# Reshaping a minibinder's interface with MraZ

MraZ is a bacterial transcriptional regulator. The site addressed here is a hydrophobic patch formed by strands and neighbouring helices, with a rim rich in lysine and arginine.

Target sequence: MTPVSTNGQIFYNSLYRHGVDDKRRVQIPAKWRPESGEIQFTLIIWPRGGQRDACLLALPPEQWAALVEKLKAMPLADPKAEALRRLVGTKSDQVALDKVGRICIPESMAKAAAIDREAVLVGLVDRFQIWNPERYDSVSTFDEQLTTEAFQLI

The starting minibinder, 89 residues long: SGVMSEEEYLYLRSYRRVRKLVRRLRRKRERGEDASEEEIEELAEEALYALMFHFFFYVFSDDEEAWERLSRLLDEVIELLRYFRRRRR

A model of the two together, with the target as the first chain:
């Protein structure tokens, strides 16, 4: 299979700012939705580290499947495997597109990511993130600093 | 890209933070000093972040060496947590 012939492949490009309604529903951009309109995303509370500025990481089904495969490959007796199963299991939920292309963010996840009336949807090409707008603005400034520091470490 | 990805940065930073805490607590054990509850909880929490970020990096990059490097550090974390939690009894 060649890269140019991957029909149905969804690429999560660009950045969108959308309102979030009083039932925690947010529009998924049309370019990020399959033609069928049917897809489940796995949302994961993603704690950025350091400053504990969590966002939601959204995995399409193929990425979730890859994660599950690697988790299953770990020996059951390995205490790291048990910790990972607990972390991933308790910090994730699956959400489906509704008929008009929205997802409903679970209340606990919206609270953890401080998502209220607006969200920033950030494309990462093969997955995406959902952010509190103020947190995202702070992180994007920090990421520019980090890029400079990374060049200095080379 | 010409710079490391977010996932690569997060796992490296979390690894360095855990290693720093391990070195500090290892020295306290060598001196017979106690660790505060805050220090013990910080190590435990940072180790869980490192585990999560390294696992996701492993999933996306298939970098077994990075994963094994963390595994060795976490073995030491477990030993230190057991040591200091036992002393608080």
């Amino acid at each position: 299979m060649t890269p140019v012939s991957t029909n149905g492949q969804i690429f999560y490009n660009s950045l969108y700012r959308h309102g979030v309604d009083d039932k925690r529903r947010v529009q998924i951009p049309a370019k990020w939705r399959p033609e069928s309109g049917e897809i489940q995303f796995t949302l994961i509370i993603w704690p950025r580290g350091g400053q504990r500025d969590a966002c939601l990481l959204a995995l399409p089904p193929e990425q979730w499947a890859a994660l599950v495969e690697k988790l299953k490959a770990m020996p059951l007796a390995d205490p790291k495997a048990e910790a990972l199963r607990r972390l991933v299991g308790t910090k994730s939920d699956q959400v489906a597109l509704d008929k008009v292309g929205r997802i409903c963010i679970p209340e606990s996840m919206a609270k953890a990511a401080a998502i209220d009336r607006e969200a920033v949807l950030v494309g990462l090409v093969d997955r995406f993130q959902i952010w509190n707008p103020e947190r995202y603005d702070s992180v994007s400034t920090f990421d520019e600093q980090l890029t400079t520091e990374a060049f200095q470490l080379i | 890209s010409g710079v490391m990805s977010e996932e690569e940065y997060l796992y490296l930073r979390s690894y360095r933070r855990v290693r720093k805490l391990v070195r500090r607590l290892r020295r306290k054990r060598e001196r017979g000093e106690d660790a505060s509850e805050e220090e013990i909880e910080e190590l435990a929490e940072e180790a869980l972040y490192a585990l999560m970020f390294h696992f996701f990096f492993y999933v996306f990059s298939d970098d077994e060496e990075a994963w094994e490097r963390l595994s060795r550090l976490l073995d030491e974390v477990i030993e230190l947590l057991r040591y200091f939690r036992r002393r608080r009894r």

All structures and outcomes described here come from computation rather than experimental measurement.

Binder helix 2 lies across the patch. Its M52, F53 and F56 gather around target W46, while its L51 and F55 lean on the target's helices. From helix 1, binder E6 and E7 form salt bridges with target R48 and R127, and helix 3 reaches target M74 and K80. Each step edits the incumbent, the best design so far.

## Step 1: L10→K + Y58→H

This pair is predicted to bind worse, and the starting design stays. In helix 1, lysine keeps the leucine's contact with target R48 but loses target W46, and brings positive charge to a basic rim. In helix 2, histidine gives up the tyrosine's packing against target K70. The binder also shifts, and either edit could be responsible.

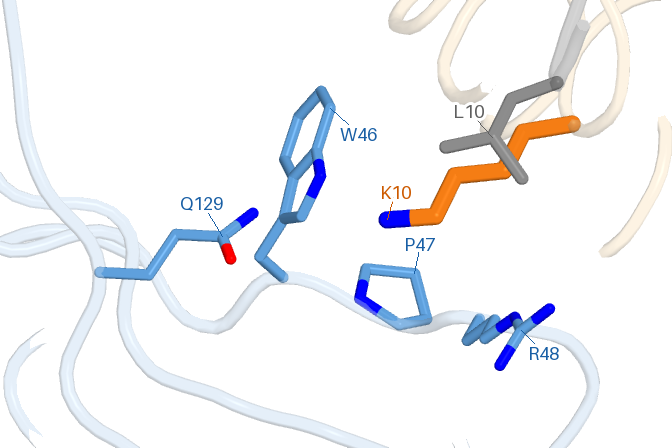
L10→K beside target W46 and R48, with the old side chain gray, the new one orange and target residues blue. Throughout, dashed lines are the polar contacts of just the one model drawn; the description keeps to bonds found in a majority of the models.

## Step 2: E7→D + E45→D

Predicted binding is about the same, so the incumbent stands. Although shorter by a methylene, binder D7 still pairs with target R127, suggesting that charge matters more than reach here. Binder position 45, previously without a stable contact, only grazes target Q51.

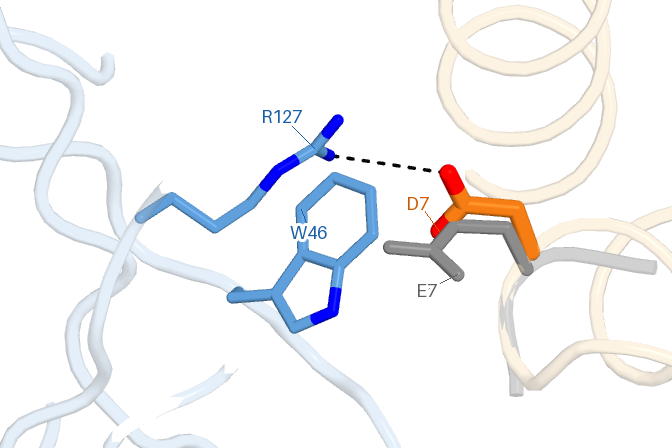
E7→D with target W46 and R127.

## Step 3: Y9→R + R13→E + F53→H

Together these are predicted to bind better, and all three are carried forward. Binder position 9 exchanges packing on target L146 for a salt bridge to target D143, despite lying near the like charge of target R48. Binder position 13 loses a glancing contact with target F142.

In helix 2, F53 lay along target W46 through G49. Histidine keeps the W46 contact and adds a hydrogen bond to the backbone of target P47. A polar ring plausibly suits this exposed backbone, though its contribution cannot be separated from that of the other edits.

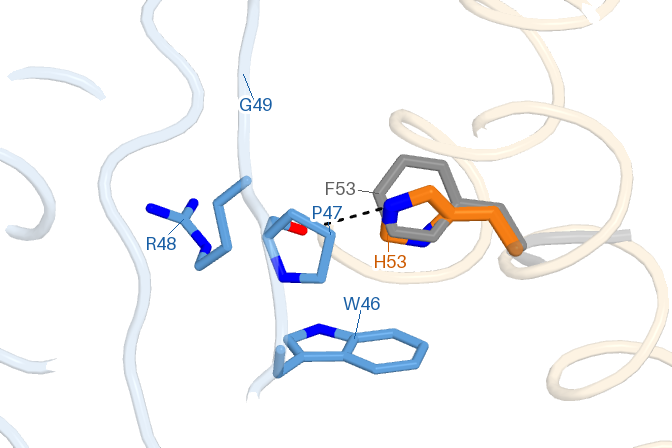
F53→H alongside target W46, P47, R48 and G49.

## Step 4: M4→L + M52→L + Y58→K

The result is predicted to bind far worse and is dropped. Binder position 4, in a loop, makes no lasting contact either way. In helix 2, branched L52 keeps target W46 but meets target L87 in place of P47, while K58 loses the tyrosine's contact with target K70. The binder shifts, perhaps because its central packing and its edge are disturbed together.

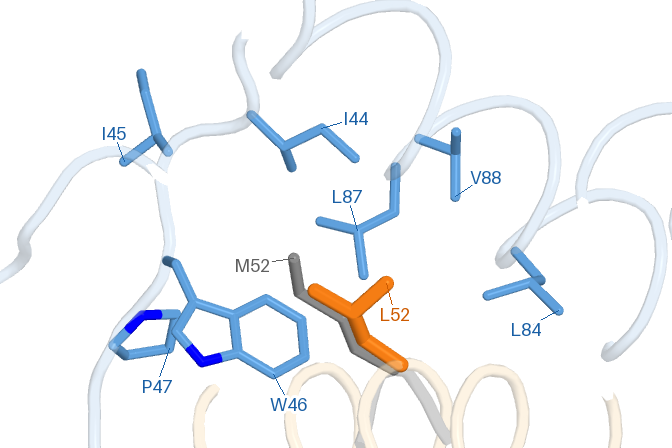
M52→L among target W46, P47 and L87.

## Step 5: F55→V + S71→D

Predicted binding is far worse, and the incumbent stays. Binder F55 had nestled among target L67, K70, L71 and L84, whereas binder S71 only brushed target K80. The edited binder cannot be placed reliably, so its contacts are unknown. A reasonable inference is that valine is too small to fill the ring's space.

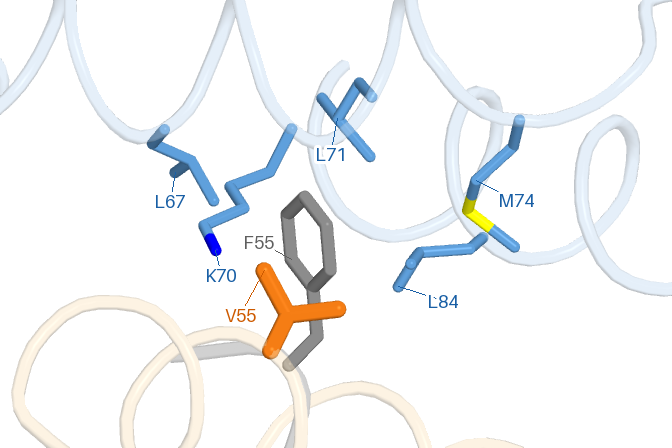
F55→V with target L67, K70, L71 and L84.

## Step 6: M52→L + H53→F + Y58→L

This combination is also predicted to bind far worse, and is discarded with no dependable model of the complex. It removes the methionine against target W46 and P47, the histidine bonded to the P47 backbone, and the tyrosine against target K70. The starting binder accommodated F53, so suspicion falls more on positions 52 and 58.

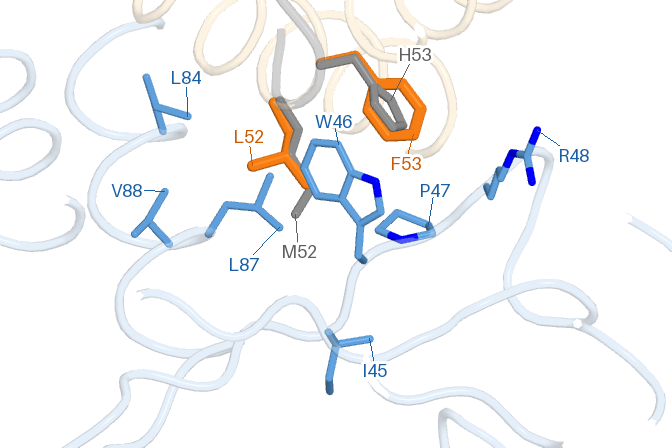
M52→L and H53→F near target W46, P47 and R48.

## Step 7: L10→I + F60→M + D62→L

These edits are predicted to bind far worse and are not kept. Binder F60 touched target L59, Q63 and R127, of which methionine retains only R127. In the following loop, leucine cannot replace the salt bridge from binder D62 to target K70. Binder position 10 loses only faint contacts, so the losses around the end of helix 2 seem the likelier cause.

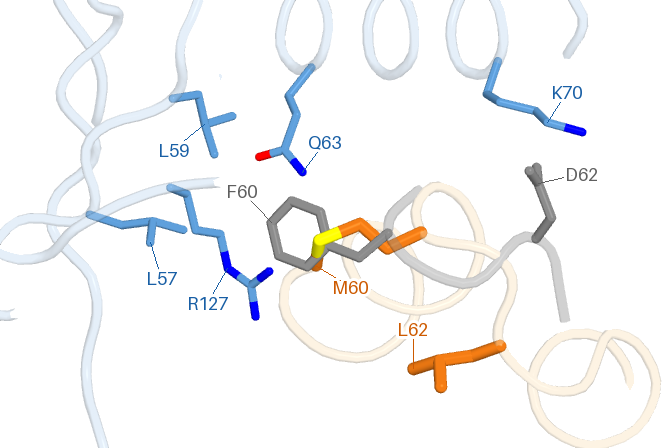
F60→M and D62→L with target L59, Q63, K70 and R127.

## Step 8: F55→M + S71→Q

The pair is predicted to bind far worse, leaving the incumbent in place. The contacts explain little: binder M55 reaches the same target residues as phenylalanine, and binder Q71 rests against target K80. Elsewhere, binder Y49 loses its hydrogen bond to target G49, and binder F56 loses target V88. A flexible chain may support helix 2 less well than a rigid ring.

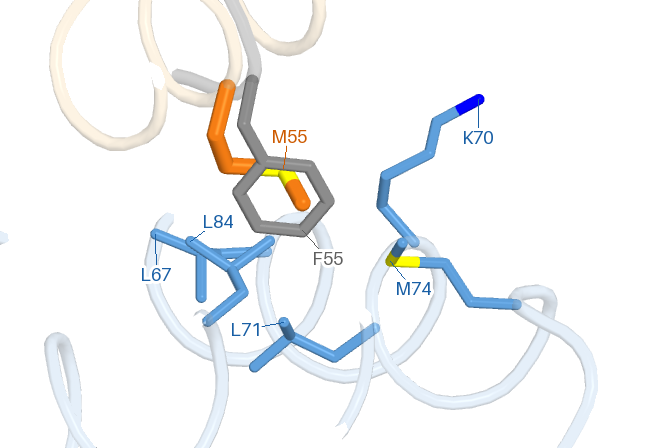
F55→M amid target L67, K70, L71 and L84.

## Step 9: L48→E + H54→A

This design is predicted to bind better and becomes the incumbent. In helix 2, E48 lies against target L87 as leucine did, presumably through its methylenes, while bringing negative charge to a basic region. Binder position 54 has no persistent target contact before or after. Binder S71 regains a hydrogen bond to target K80, but the contacts do not reveal which edit helps.

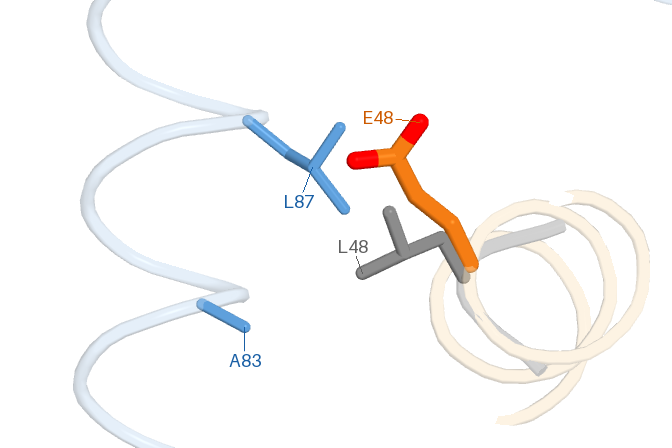
L48→E next to target A83 and L87.

## Step 10: E6→Y + L51→V

Predicted binding becomes far worse, and neither edit survives. Binder Y6 lies against target R48, W131 and V139, but sacrifices the glutamate's salt bridge to R48 and hydrogen bond to target Q129. The shorter V51 in helix 2 keeps target L84 while losing K80 and A83. The added aromatic packing apparently cannot offset these losses.

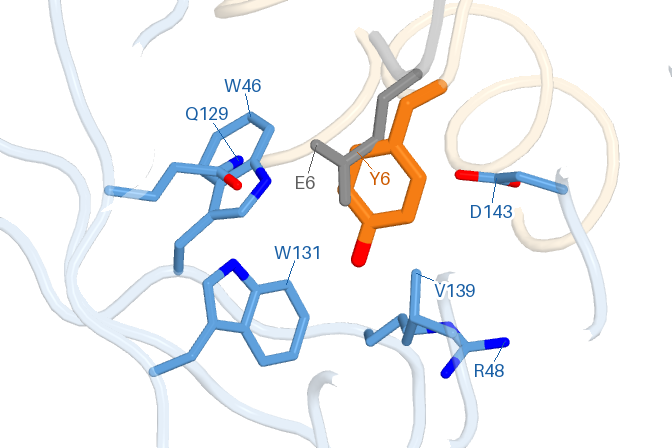
E6→Y with target R48, Q129, W131 and V139.

## Step 11: R17→F + Y49→H

The variant is predicted to bind worse and is set aside. Binder F17 removes a positive charge near target R52 and touches target G50, which looks helpful. However, binder H49 keeps only target P47, losing the tyrosine's packing on target R52 and its hydrogen bond to the G49 backbone. The smaller ring may lack the necessary reach.

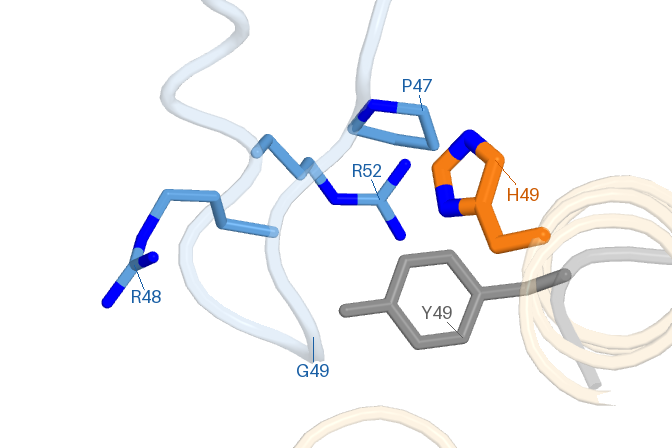
Y49→H beside target P47, G49 and R52.

## Step 12: E48→F + I78→K

With these edits the design is predicted to bind far worse, so the incumbent holds. Binder F48 still meets target L87, finding no new partner for its bulk. In helix 3, lysine loses the isoleucine's contact with target P79. The binder shifts, and its E46 and Y49 both let go of target R52. Making the binder more positive may be costly against this basic rim.

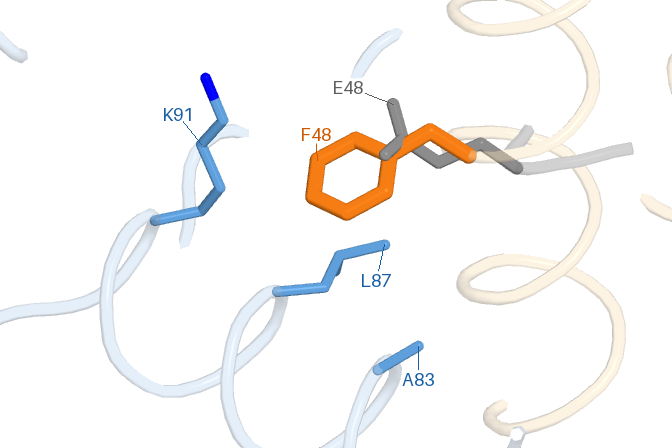
E48→F near target A83, L87 and K91.

## Step 13: Y49→D + Y58→K

Replacing both tyrosines gives worse predicted binding, and both are retained. Binder D49 touches target P47 but no longer holds R52 or the G49 backbone. Binder K58 loses target K70, which may repel it. Negative charge alone does not seem to substitute for a well-placed ring, although the two edits cannot be disentangled.

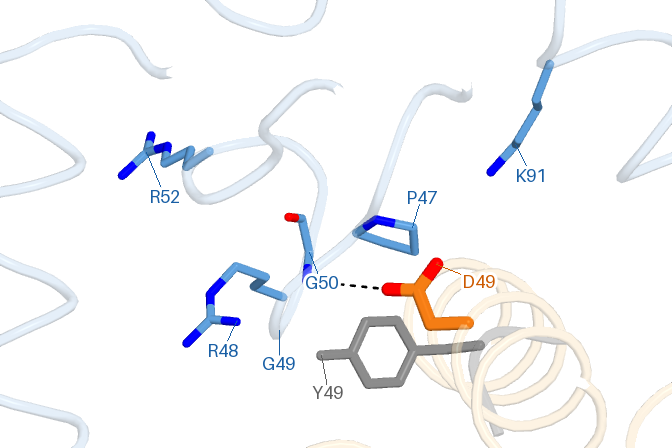
Y49→D with target P47, G49 and R52.

## Step 14: E48→G + L74→I + I78→V

This trio is predicted to bind worse and is dropped. Binder G48 scarcely reaches target L87, and glycine may also loosen helix 2. In helix 3, I74 preserves the contact with target K80, but the shorter V78 loses target P79. Thinner packing along the target's helix is a plausible explanation.

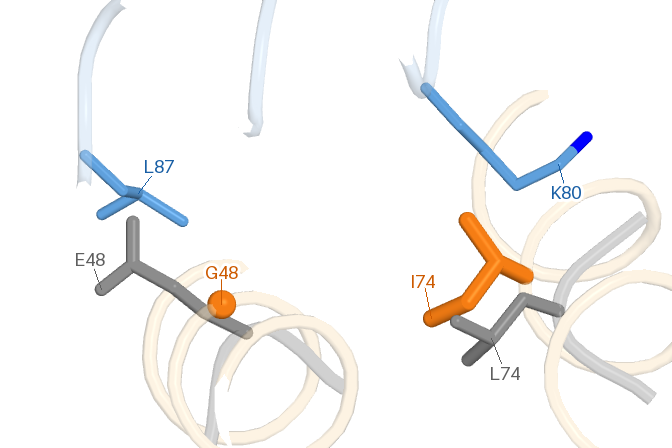
L74→I and E48→G with target K80 and L87.

## Step 15: E7→R + R9→E

The charge swap is predicted to bind far worse and is rejected. Binder R7 now faces target R127 with a like charge where there was a salt bridge. Binder E9 loses the bridge to target D143 and only skims target L146. Net charge is unchanged, which suggests that the placement of each charge matters.

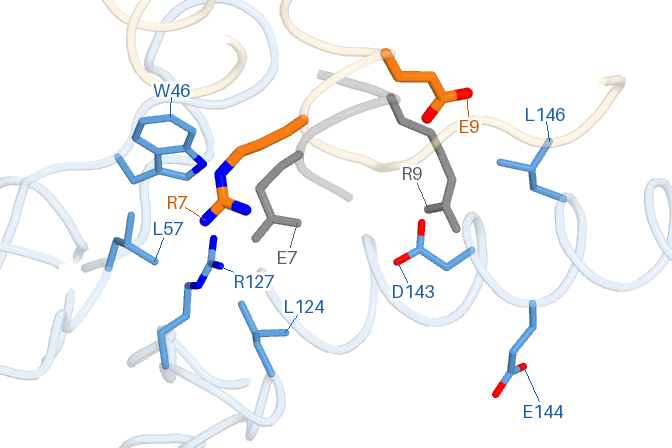
E7→R and R9→E with target R127, D143 and L146.

## Step 16: L10→E + L74→E

The two glutamates are predicted to bind better, and both join the incumbent. Binder E10 gives up target W46, stays against R48 and gains a hydrogen bond to the G49 backbone. Binder E74 lies along target K80 as leucine did, and binder E48 gains a salt bridge to target R86. Both new acids sit beside basic residues, so complementary charge probably helps, though neither is tested alone.

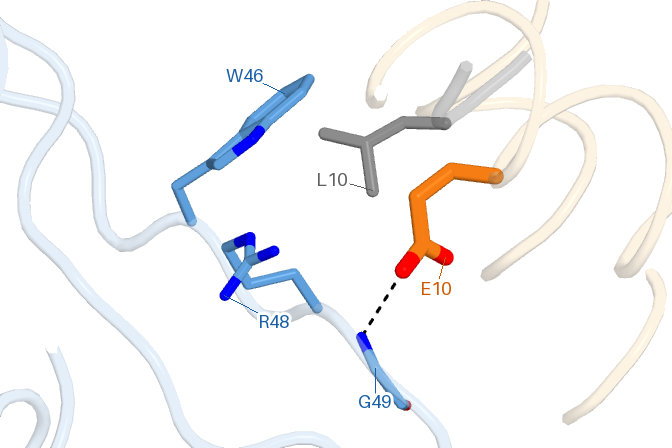
L10→E beside target W46, R48 and G49.

## Step 17: V3→F + L51→D

Here predicted binding is far worse, and the incumbent is unchanged. Binder position 3 stays clear of the target. Binder L51 packed against target K80 and L84, but aspartate hardly reaches either, and the binder shifts. Even with a lysine nearby, this position seems to need a nonpolar side chain of leucine's shape.

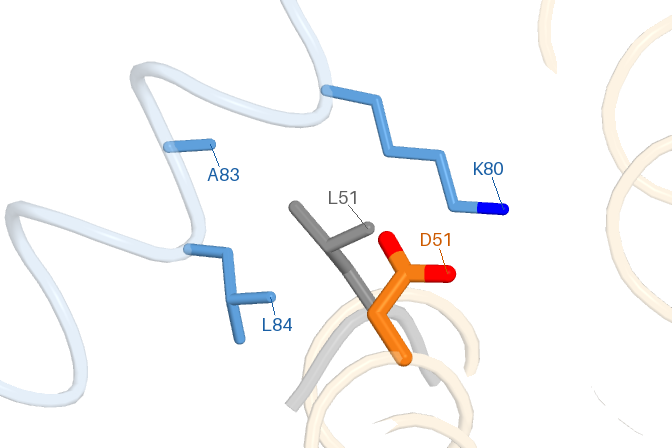
L51→D with target K80, A83 and L84.

## Step 18: E10→R + L51→F

This pair is predicted to bind far worse and is not adopted. Binder R10 contacts target W46 and R48 and bonds to the backbone of P47 instead of G49, but binder E6 loses its salt bridge to R48. Binder F51 keeps target K80 and L84. Repulsion from target R48, an awkward fit of the larger ring, or both could account for the result.

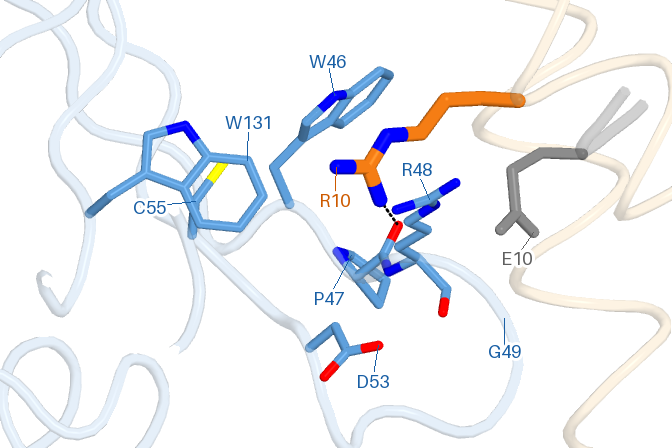
E10→R among target W46, P47, R48 and G49.

## The best design

The incumbent from step 16 is the overall best and is predicted to bind far better than the start. It carries Y9→R + L10→E + R13→E + L48→E + F53→H + H54→A + L74→E.

Its sequence: SGVMSEEEREYLESYRRVRKLVRRLRRKRERGEDASEEEIEELAEEAEYALMHAFFFYVFSDDEEAWERLSRLEDEVIELLRYFRRRRR

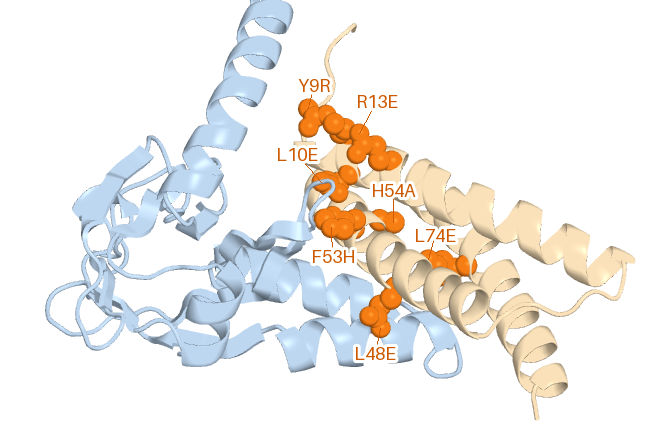
The final complex, with the target pale blue, the binder pale orange and side chains that differ from the start as orange spheres.

## What MraZ wants from a binder

The predictions favor a closely fitted hydrophobic face on helix 2. Binder F55 sits among target L67, L71 and L84, binder M52 and the unedited F56 cover target W46, and binder F60 reaches target L59 and R127. Leucine is favored at binder position 51, where smaller, larger and charged replacements all accompany large setbacks. At the edges, polar rings are preferred: binder Y49 and H53 by target P47, and binder Y58 on target K70. Binder I78 adds nonpolar contact with target P79.

Around this core, the predictions favor acids matched to the basic rim: binder E6 and E10 at target R48, E7 at target R127, E48 at target R86, D62 at target K70 and E74 at target K80. Binder R9 is a positive exception, although its bridge to target D143 gives way to packing on target L146 in the final model.

Because the edits always come in groups, each preference is an inference. Taken together, the predictions argue against shrinking or reshaping the core side chains, removing the edge tyrosines, and placing positive charge beside target R48, K70 or R127.